Nanobody mutations at the surface of an extradiol dioxygenase

The starting design was a 113-residue nanobody (VHH) directed at an extradiol dioxygenase, or possibly one domain of it, from a Chloroflexota bacterium.

Target: MSGLISGAHVMIFSRDPEADRTFFKDVLGLDSVDSGAGWLIFALPPTEVGIHPTDEAEHHQLYLLCEDIETTARELAGKGVLLKRPFDEARWGRVTEITLPGGGRIGLYQAKHPLAHRRTESSAAQR

Starting nanobody: QVQLQESGGGLVQAGGSLRLSCAASGNVSSLYIFGWYRQAPGKEREFVAAISSRGTTNYADSVKGRFTISRDNAKNTVYLQMNSLKPEDTAVYYCASNYGKYWGQGTQVTVSS

In silico complex, binder last:
């Protein structure tokens, strides 16, 4: 039985898209395809979605995951990537924010929960 | 190909000022962010300041309020104005573009007490 969904596409709306693409290309080192005229689309590592309650307007956030936030933050800081300090301690992870070169922000955290994308290949083979 | 060339380093007394320059040449149209980094003897290279193609600036906390990064796009040149220099600012200063995809050779800054 095939799945109804084959992937996810995340959009970051940027005031300086070339600078932000440079972060994804040269800092994160992600592979990409060119959808035309240098509009790079980057391959993210496996992702998951969490559903969090809110009393405010519905919104979405992007968090990048890392295995060890202290090591990742040190490497990013060494490359000149700004990170929110101090880190927030939450039940679900140790959390910070990355300031993108275009001025926007995305999350970064070390998870304290099981990762959904560590499922076995037998689940992916059902069709 | 991209080349980055720093200049403006030297010896200065504490409290003094220096202005570093970084001239970019070659295929400069692909350079969307420039930064300054520094490395003191026996220490890891550390971030100092960056400027994006739209002029957004970011600074390390240790230099905030004392250093100013700027760019002249017509000359493909980035500047670091360093004021209120301290002996702790002594280092080799490197210009880099695109988060270290391209590096200059460095210029020595020495701040005497």
């Amino acid at each position: 039985m095939s799945g109804l969904i084959s992937g996810a596409h995340v959009m970051i709306f940027s005031r300086d898209p070339e600078a932000d693409r440079t972060f994804f290309k040269d800092v994160l080192g992600l592979d990409s395809v060119d959808s035309g005229a240098g509009w790079l689309i980057f391959a993210l590592p496996p992702t998951e979605v969490g559903i969090h309650p809110t009393d405010e307007a519905e919104h979405h956030q992007l968090y990048l995951l890392c295995e060890d936030i202290e090591t990742t933050a040190r490497e990013l800081a060494g490359k000149g990537v700004l990170l929110k300090r101090p880190f927030d301690e939450a039940r679900w992870g140790r959390v910070t924010e990355i300031t993108l070169p275009g001025g926007g922000r995305i999350g970064l955290y070390q998870a304290k929960h099981p990762l959904a994308h560590r499922r076995t290949e037998s689940s992916a083979a059902q069709r | 190909q991209v080349q980055l060339q720093e200049s403006g380093g030297g010896l200065v007394q504490a409290g003094g000022s220096l202005r570093l320059s970084c001239a970019a040449s070659g295929n400069v149209s692909s350079l969307y962010i420039f930064g300054w980094y520094r490395q003191a003897p026996g220490k890891e290279r550390e971030f100092v300041a960056a400027i994006s193609s739209r002029g957004t600036t970011n600074y390390a906390d240790s230099v905030k309020g004392r250093f100013t990064i700027s760019r002249d796009n017509a000359k493909n040149t980035v500047y670091l104005q360093m004021n209120s220099l301290k002996p702790e600012d002594t280092a080799v200063y490197y210009c880099a573009s695109n988060y270290g995809k391209y590096w200059g050779q460095g210029t020595q800054v020495t701040v005497s007490s």

All structures were computed, and every statement about binding rests on a prediction for the interface rather than a measurement. Numbering is sequential along each chain and follows no antibody scheme.

The nanobody sat across a target helix and nearby loops. In CDR1, Y32 lay against target E18 and I33 against target P101. In CDR2, S52 and R54 hydrogen-bonded to the target's R15–D16 loop, and N58 rested on target L82. Framework residues Y37 and F47 covered target K79, G80 and L82. In CDR3, N98 touched target T22, Y99 lay among target F23, V27, V81 and P101, and the nanobody's K101 was near the similarly charged target K25. Each candidate was made from the parent sequence, meaning the best design up to that point, and compared with it.

1. S52D/Y99F was strongly disfavored by the calculation, and the parent sequence was kept. The candidate had no reliable placement on the target. S52 had hydrogen-bonded to target D16, so an aspartate there would probably set one negative charge against another. Y99F removed only a hydroxyl from a ring in hydrophobic surroundings, but this pair alone could not separate the two effects.

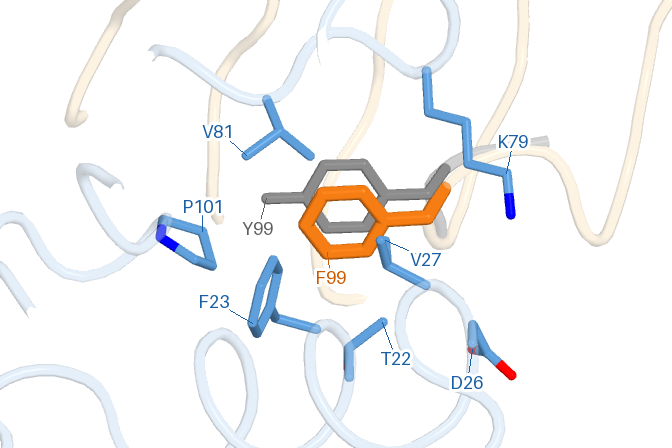
Y99F overlaid on the parent's pose near target F23, V27, V81 and P101, with the old side chain gray, the new one orange and target residues blue. Here and below, any dashes link polar atoms that lie close in one sampled model; the discussion ignores those that don't recur across predictions.

2. S53V/Y59V/Y99S ranked far worse, gave no dependable pose and was dropped. In CDR2, S53 and Y59 had only grazed target D16 and L82, respectively, whereas Y99 had been surrounded by target F23, V27, V81 and P101. A small, polar serine would leave that hydrophobic patch uncovered, making it the likeliest cause of the three.

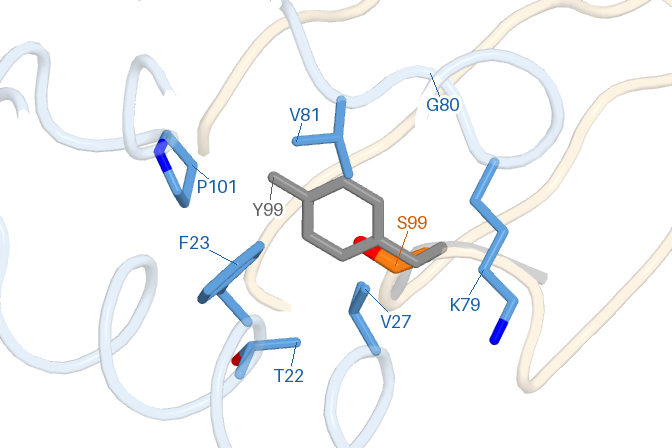
Y99S overlaid on the parent's pose, with target F23, V27, V81 and P101.

3. S52G/Y99F was a better predicted binder and became the parent sequence. F99 kept the tyrosine's hydrophobic neighbors and added target T22. G52 gave up the hydrogen bond to target D16, but the backbone of S53 formed one instead. I33 reached target T22, while R54 lost its bond to the target R15 backbone and settled against target P17. Since candidate 1 differed from this one only at position 52, its aspartate was the liability. How the present gain divided between glycine and phenylalanine remained unknown.

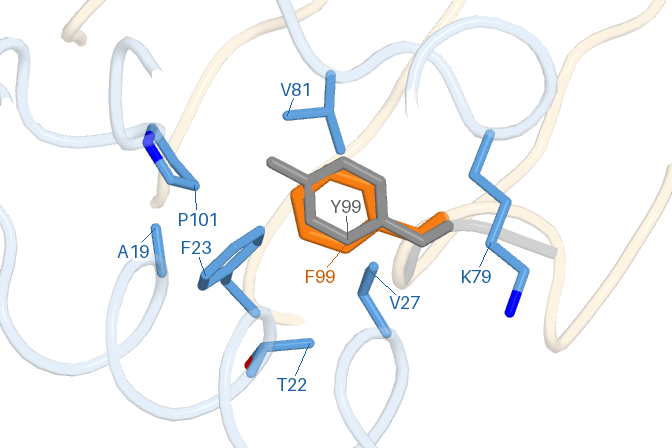
Y99F among target T22, F23, V27, V81 and P101.

4. The calculation strongly disfavored R54P/Y59G/F99Y, which could not be placed with confidence and was set aside. R54 had made a backbone hydrogen bond to target D16 and lain against D16 and P17. Proline lacks an amide hydrogen and restricts the backbone, so it may have disrupted that arrangement. Y59G removed a ring at the fringe of the site, and F99Y restored a tyrosine that the starting design had accommodated.

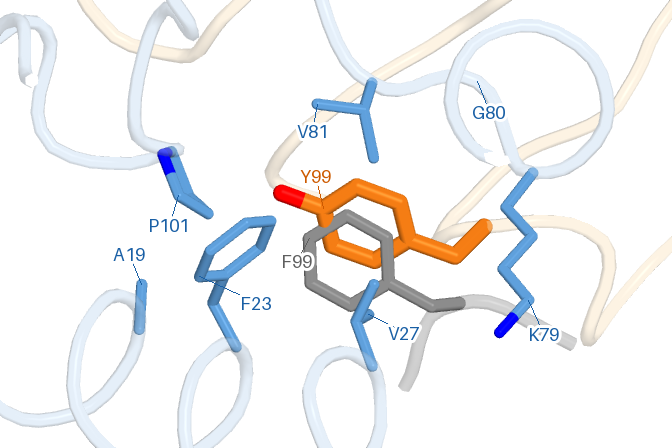
F99Y beside target F23, V27, V81 and P101.

5. Y32D/T56E/Y59F was a much poorer predicted binder, with no trustworthy pose, and the parent sequence stood. Y32 had lain against target E18. T56, in CDR2, had hydrogen-bonded to target D16 and the P101 backbone while touching target G102. Both new carboxylates would therefore face acidic residues, and repulsion seemed a more plausible cause than the loss of a hydroxyl at the peripheral position 59.

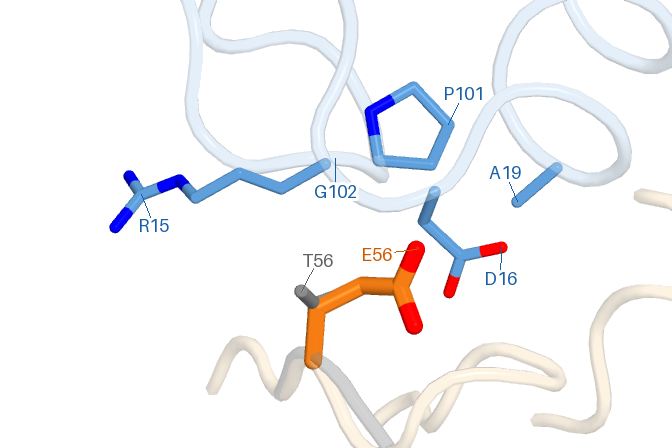
T56E overlaid on the parent's pose, near target R15, D16, P101 and G102.

6. Y32G/N98G ranked worse and was not carried forward. Y32 had covered target E18 and N98 had rested on target T22, but the glycines only brushed the helix, G32 at E18, A19 and T22, and G98 at T22 and D26. The loss of side-chain packing probably mattered, and looser loops may have added to the cost.

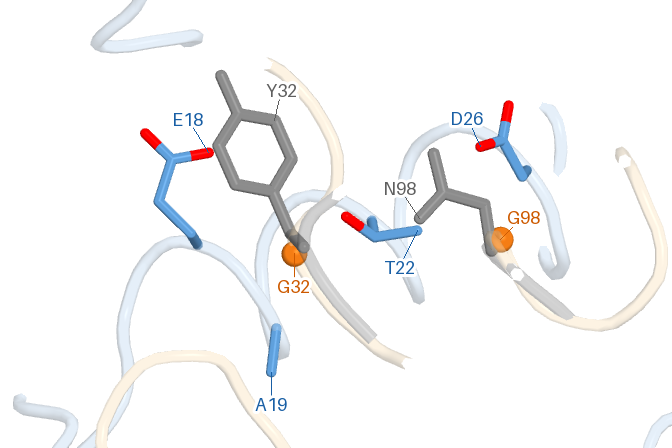
Y32G and N98G facing target E18, A19, T22 and D26.

7. N58W was favored by the calculation and entered the parent sequence. The asparagine had touched target L82 and, in the parent's model, hydrogen-bonded to the target P101 backbone. Tryptophan lay against both residues and bonded to the backbone of target G80. Its broad ring and NH group appeared well suited to a hydrophobic surface edged by backbone carbonyls. Elsewhere, I33 reached target A19 and the nanobody's K101 formed a salt bridge with target D26, while F47, R54 and T56 lost contact with target L82, P17 and G102, respectively.

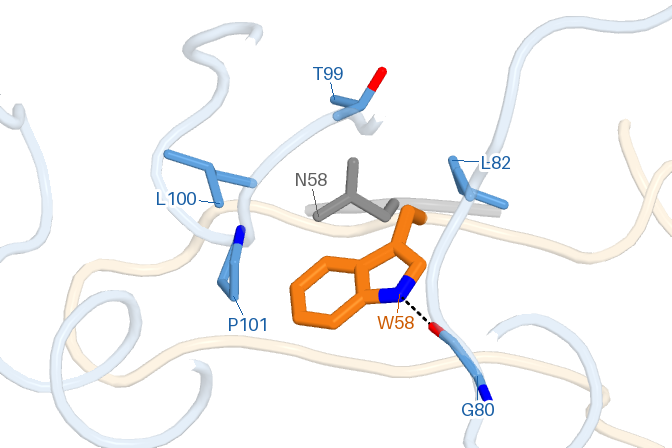
N58W next to target G80, L82 and P101.

8. W58K/K101Q ranked far worse and was discarded. No convincing complex was predicted. A flexible, charged lysine would be a poor substitute for the ring covering target L82 and P101. Glutamine at nanobody position 101 would ease the repulsion from target K25 but forfeit the salt bridge with target D26. Either mutation could have contributed.

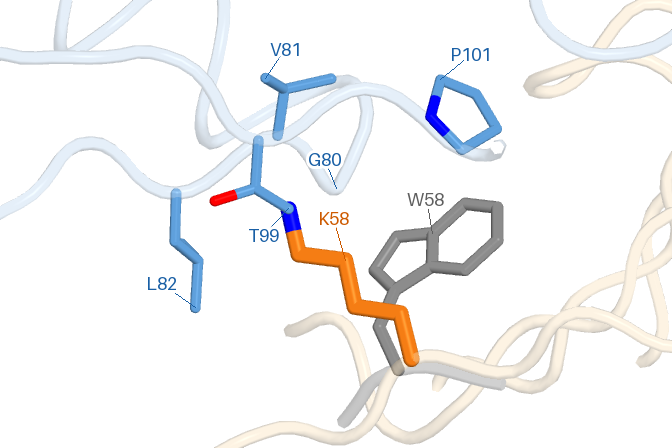
W58K beside target G80, L82 and P101.

9. Y32W/F99P was heavily disfavored by the calculation, leaving the parent sequence unchanged and yielding no reliable pose. F99 had reached target F23, V27, G80, V81 and P101. Proline could hardly span that patch and might also have bent CDR3. Whether a tryptophan could replace Y32 against target E18 was not resolved.

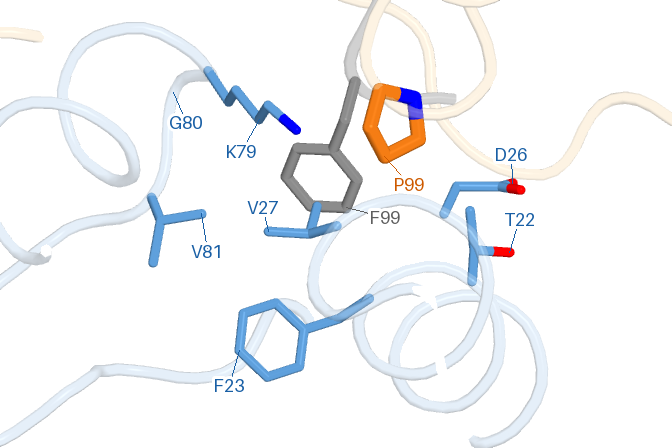
F99P overlaid on the parent's pose, with target F23, V27, G80 and V81.

10. I33V was a better predicted binder and was adopted. Isoleucine had touched target A19, T22 and P101, while valine kept A19 and T22 and let go of P101. R54 also regained its contact with target P17. The contacts did not clearly explain the gain, though removing one carbon may have let the nanobody sit more comfortably against the helix.

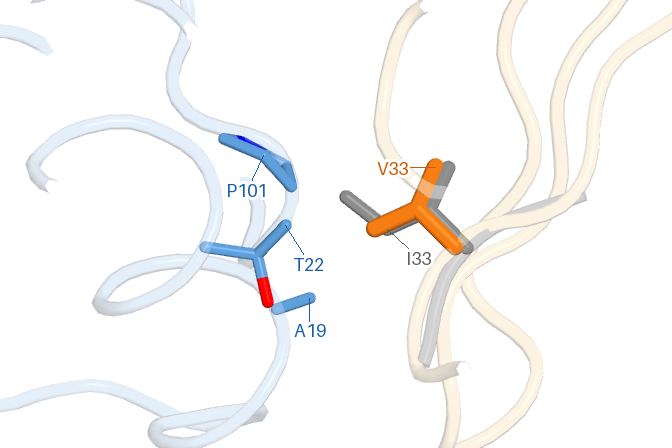
I33V with target A19, T22 and P101.

11. Y32L/V33W/S53N ranked much worse, had no well-defined pose and was not kept. V33 had fitted against target A19 and T22, where valine had already outranked isoleucine, so crowding by tryptophan was a reasonable inference. The candidate also lost the Y32 ring at target E18 and replaced S53, which had bonded to target D16 through both backbone and side chain.

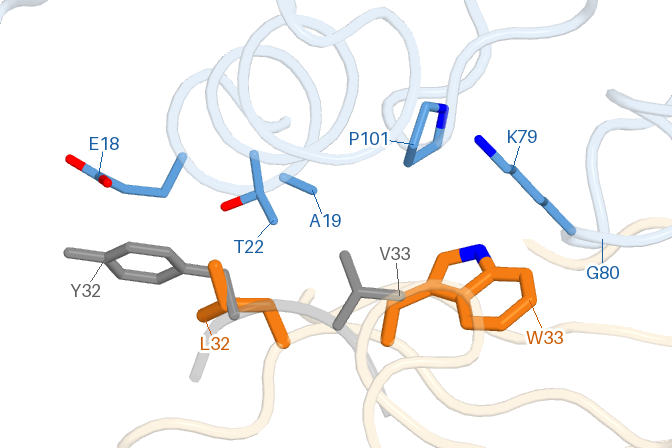
Y32L and V33W near target E18, A19, T22 and P101.

12. Y32F/N98L/F99Y was a far poorer predicted binder, and the parent sequence was retained. Its placement was unreliable despite fairly mild mutations. Position 32 lost a hydroxyl near target E18, position 98 became nonpolar beside target T22, and position 99 regained a hydroxyl amid target F23, V27 and V81. The starting design had tolerated that last tyrosine, and the earlier contacts did not account for so large a drop.

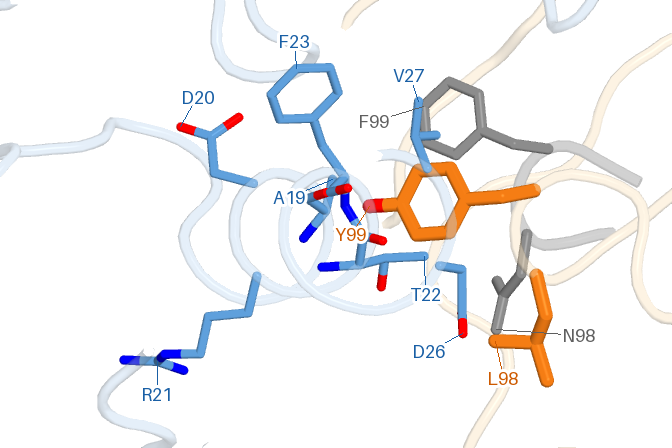
F99Y and N98L overlaid on the parent's pose, near target T22, F23, D26 and V27.

13. The calculation favored S53H/T56I/Y59T, which became the parent sequence. H53 gave up the serine's side-chain hydrogen bond to target D16, kept the backbone bond and lay against target E18. T56 had by then only skimmed target P101, whereas I56 nestled against target R15 and G102. T59, like the tyrosine, scarcely reached target L82. R54 also gained a salt bridge with target E18. Fuller coverage of this edge of the site probably helped, but no single mutation could be credited.

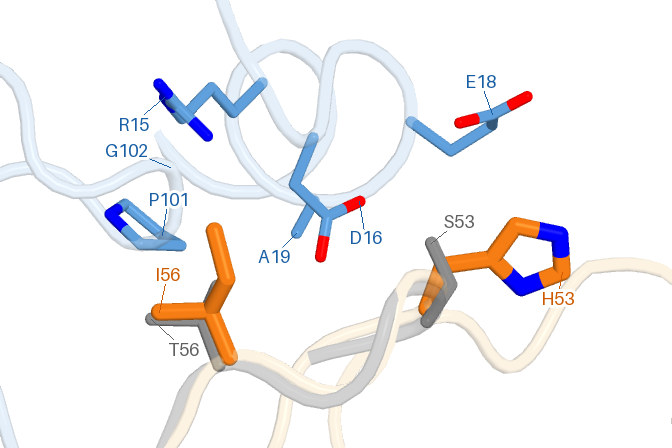
S53H and T56I near target R15, D16, E18 and G102.

14. R54N ranked about level with the parent sequence, which kept its arginine. Asparagine lost the salt bridge with target E18 and the contact with P17, but preserved the packing and backbone bond at target D16 and added a hydrogen bond to the target R15 backbone. The new bond may have offset the losses, and a positive charge here appeared dispensable.

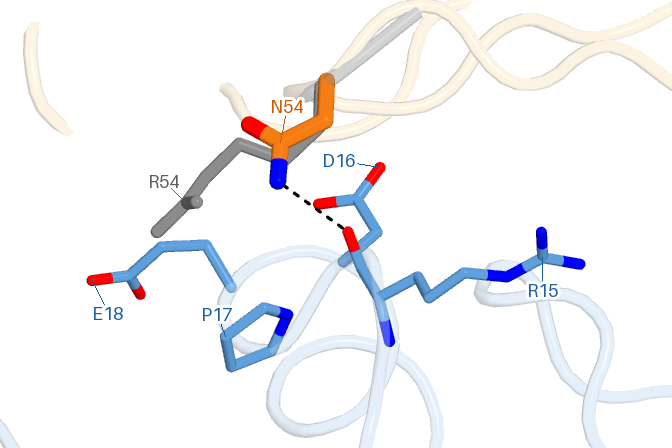
R54N beside target R15, D16, P17 and E18.

15. R54W was a poorer predicted binder and was not adopted. Tryptophan held on to target D16 as arginine had, lost target P17 and exchanged the salt bridge with target E18 for a hydrogen bond. Since asparagine had managed without the salt bridge, the likelier explanation was that a bulky, rigid ring suited this polar edge less well and offered no bond to the target R15 backbone in return.

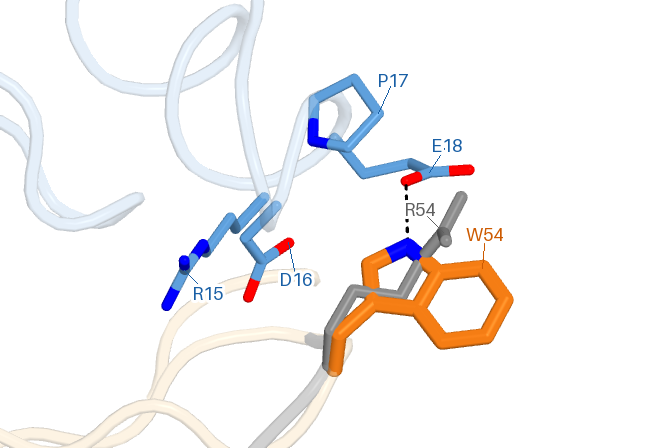
R54W beside target R15, D16, P17 and E18.

16. T59I was neither clearly favored nor disfavored by the calculation, so threonine stayed. T59 had only grazed target L82, and I59 made no consistent contact with the target. The position seemed to lie too far outside the interface for this change in polarity to matter.

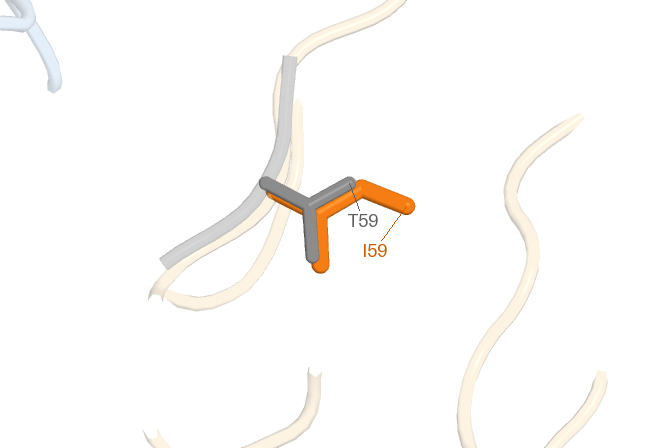
T59I, with no target residue close enough to be drawn.

The best design overall was candidate 13, which carried I33V/S52G/S53H/T56I/N58W/Y59T/Y99F. It ranked far better than the starting design, and its interface was predicted with confidence.

Final nanobody: QVQLQESGGGLVQAGGSLRLSCAASGNVSSLYVFGWYRQAPGKEREFVAAIGHRGITWTADSVKGRFTISRDNAKNTVYLQMNSLKPEDTAVYYCASNFGKYWGQGTQVTVSS

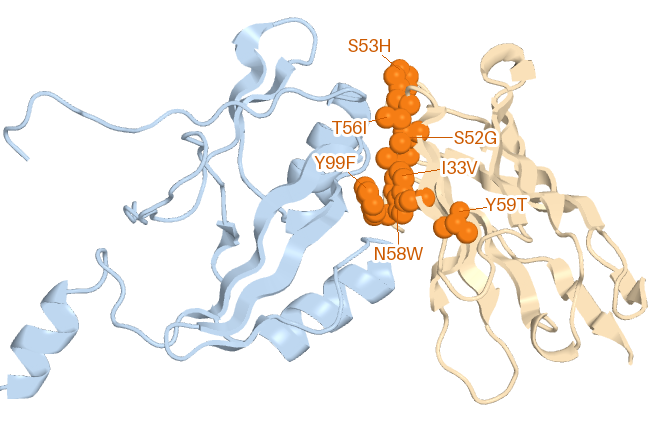
The final complex, with the target pale blue, the nanobody pale orange and the side chains that differ from the start shown as orange spheres.

For this target, the predictions favored two aromatic anchors: F99 in the patch formed by target F23, V27, V81 and P101, and W58 across target L82 and P101, bonded to the G80 backbone. Framework Y37 and F47 supported them at target K79 and G80. Along the helix, the calculation preferred a compact valine at position 33, while Y32, N98 and K101 met target E18, T22 and D26 and were replaced only in combinations that ranked worse. In CDR2, the favored arrangement had glycine at 52, backbone hydrogen bonds from 53 and 54 to target D16, histidine at 53 against target E18, and isoleucine at 56 against target R15 and G102. Position 54 accepted polar arginine or asparagine, and position 59 took threonine or isoleucine about equally well.

The predictions argued most directly against aspartate at 52 and tryptophan at 54. On the weaker evidence of combined mutations, they also disfavored other acidic residues facing target D16 or E18, bulk at 33, proline at 54, lysine at 58, loss of the ring at 99, and stripping the side chains from 32 and 98.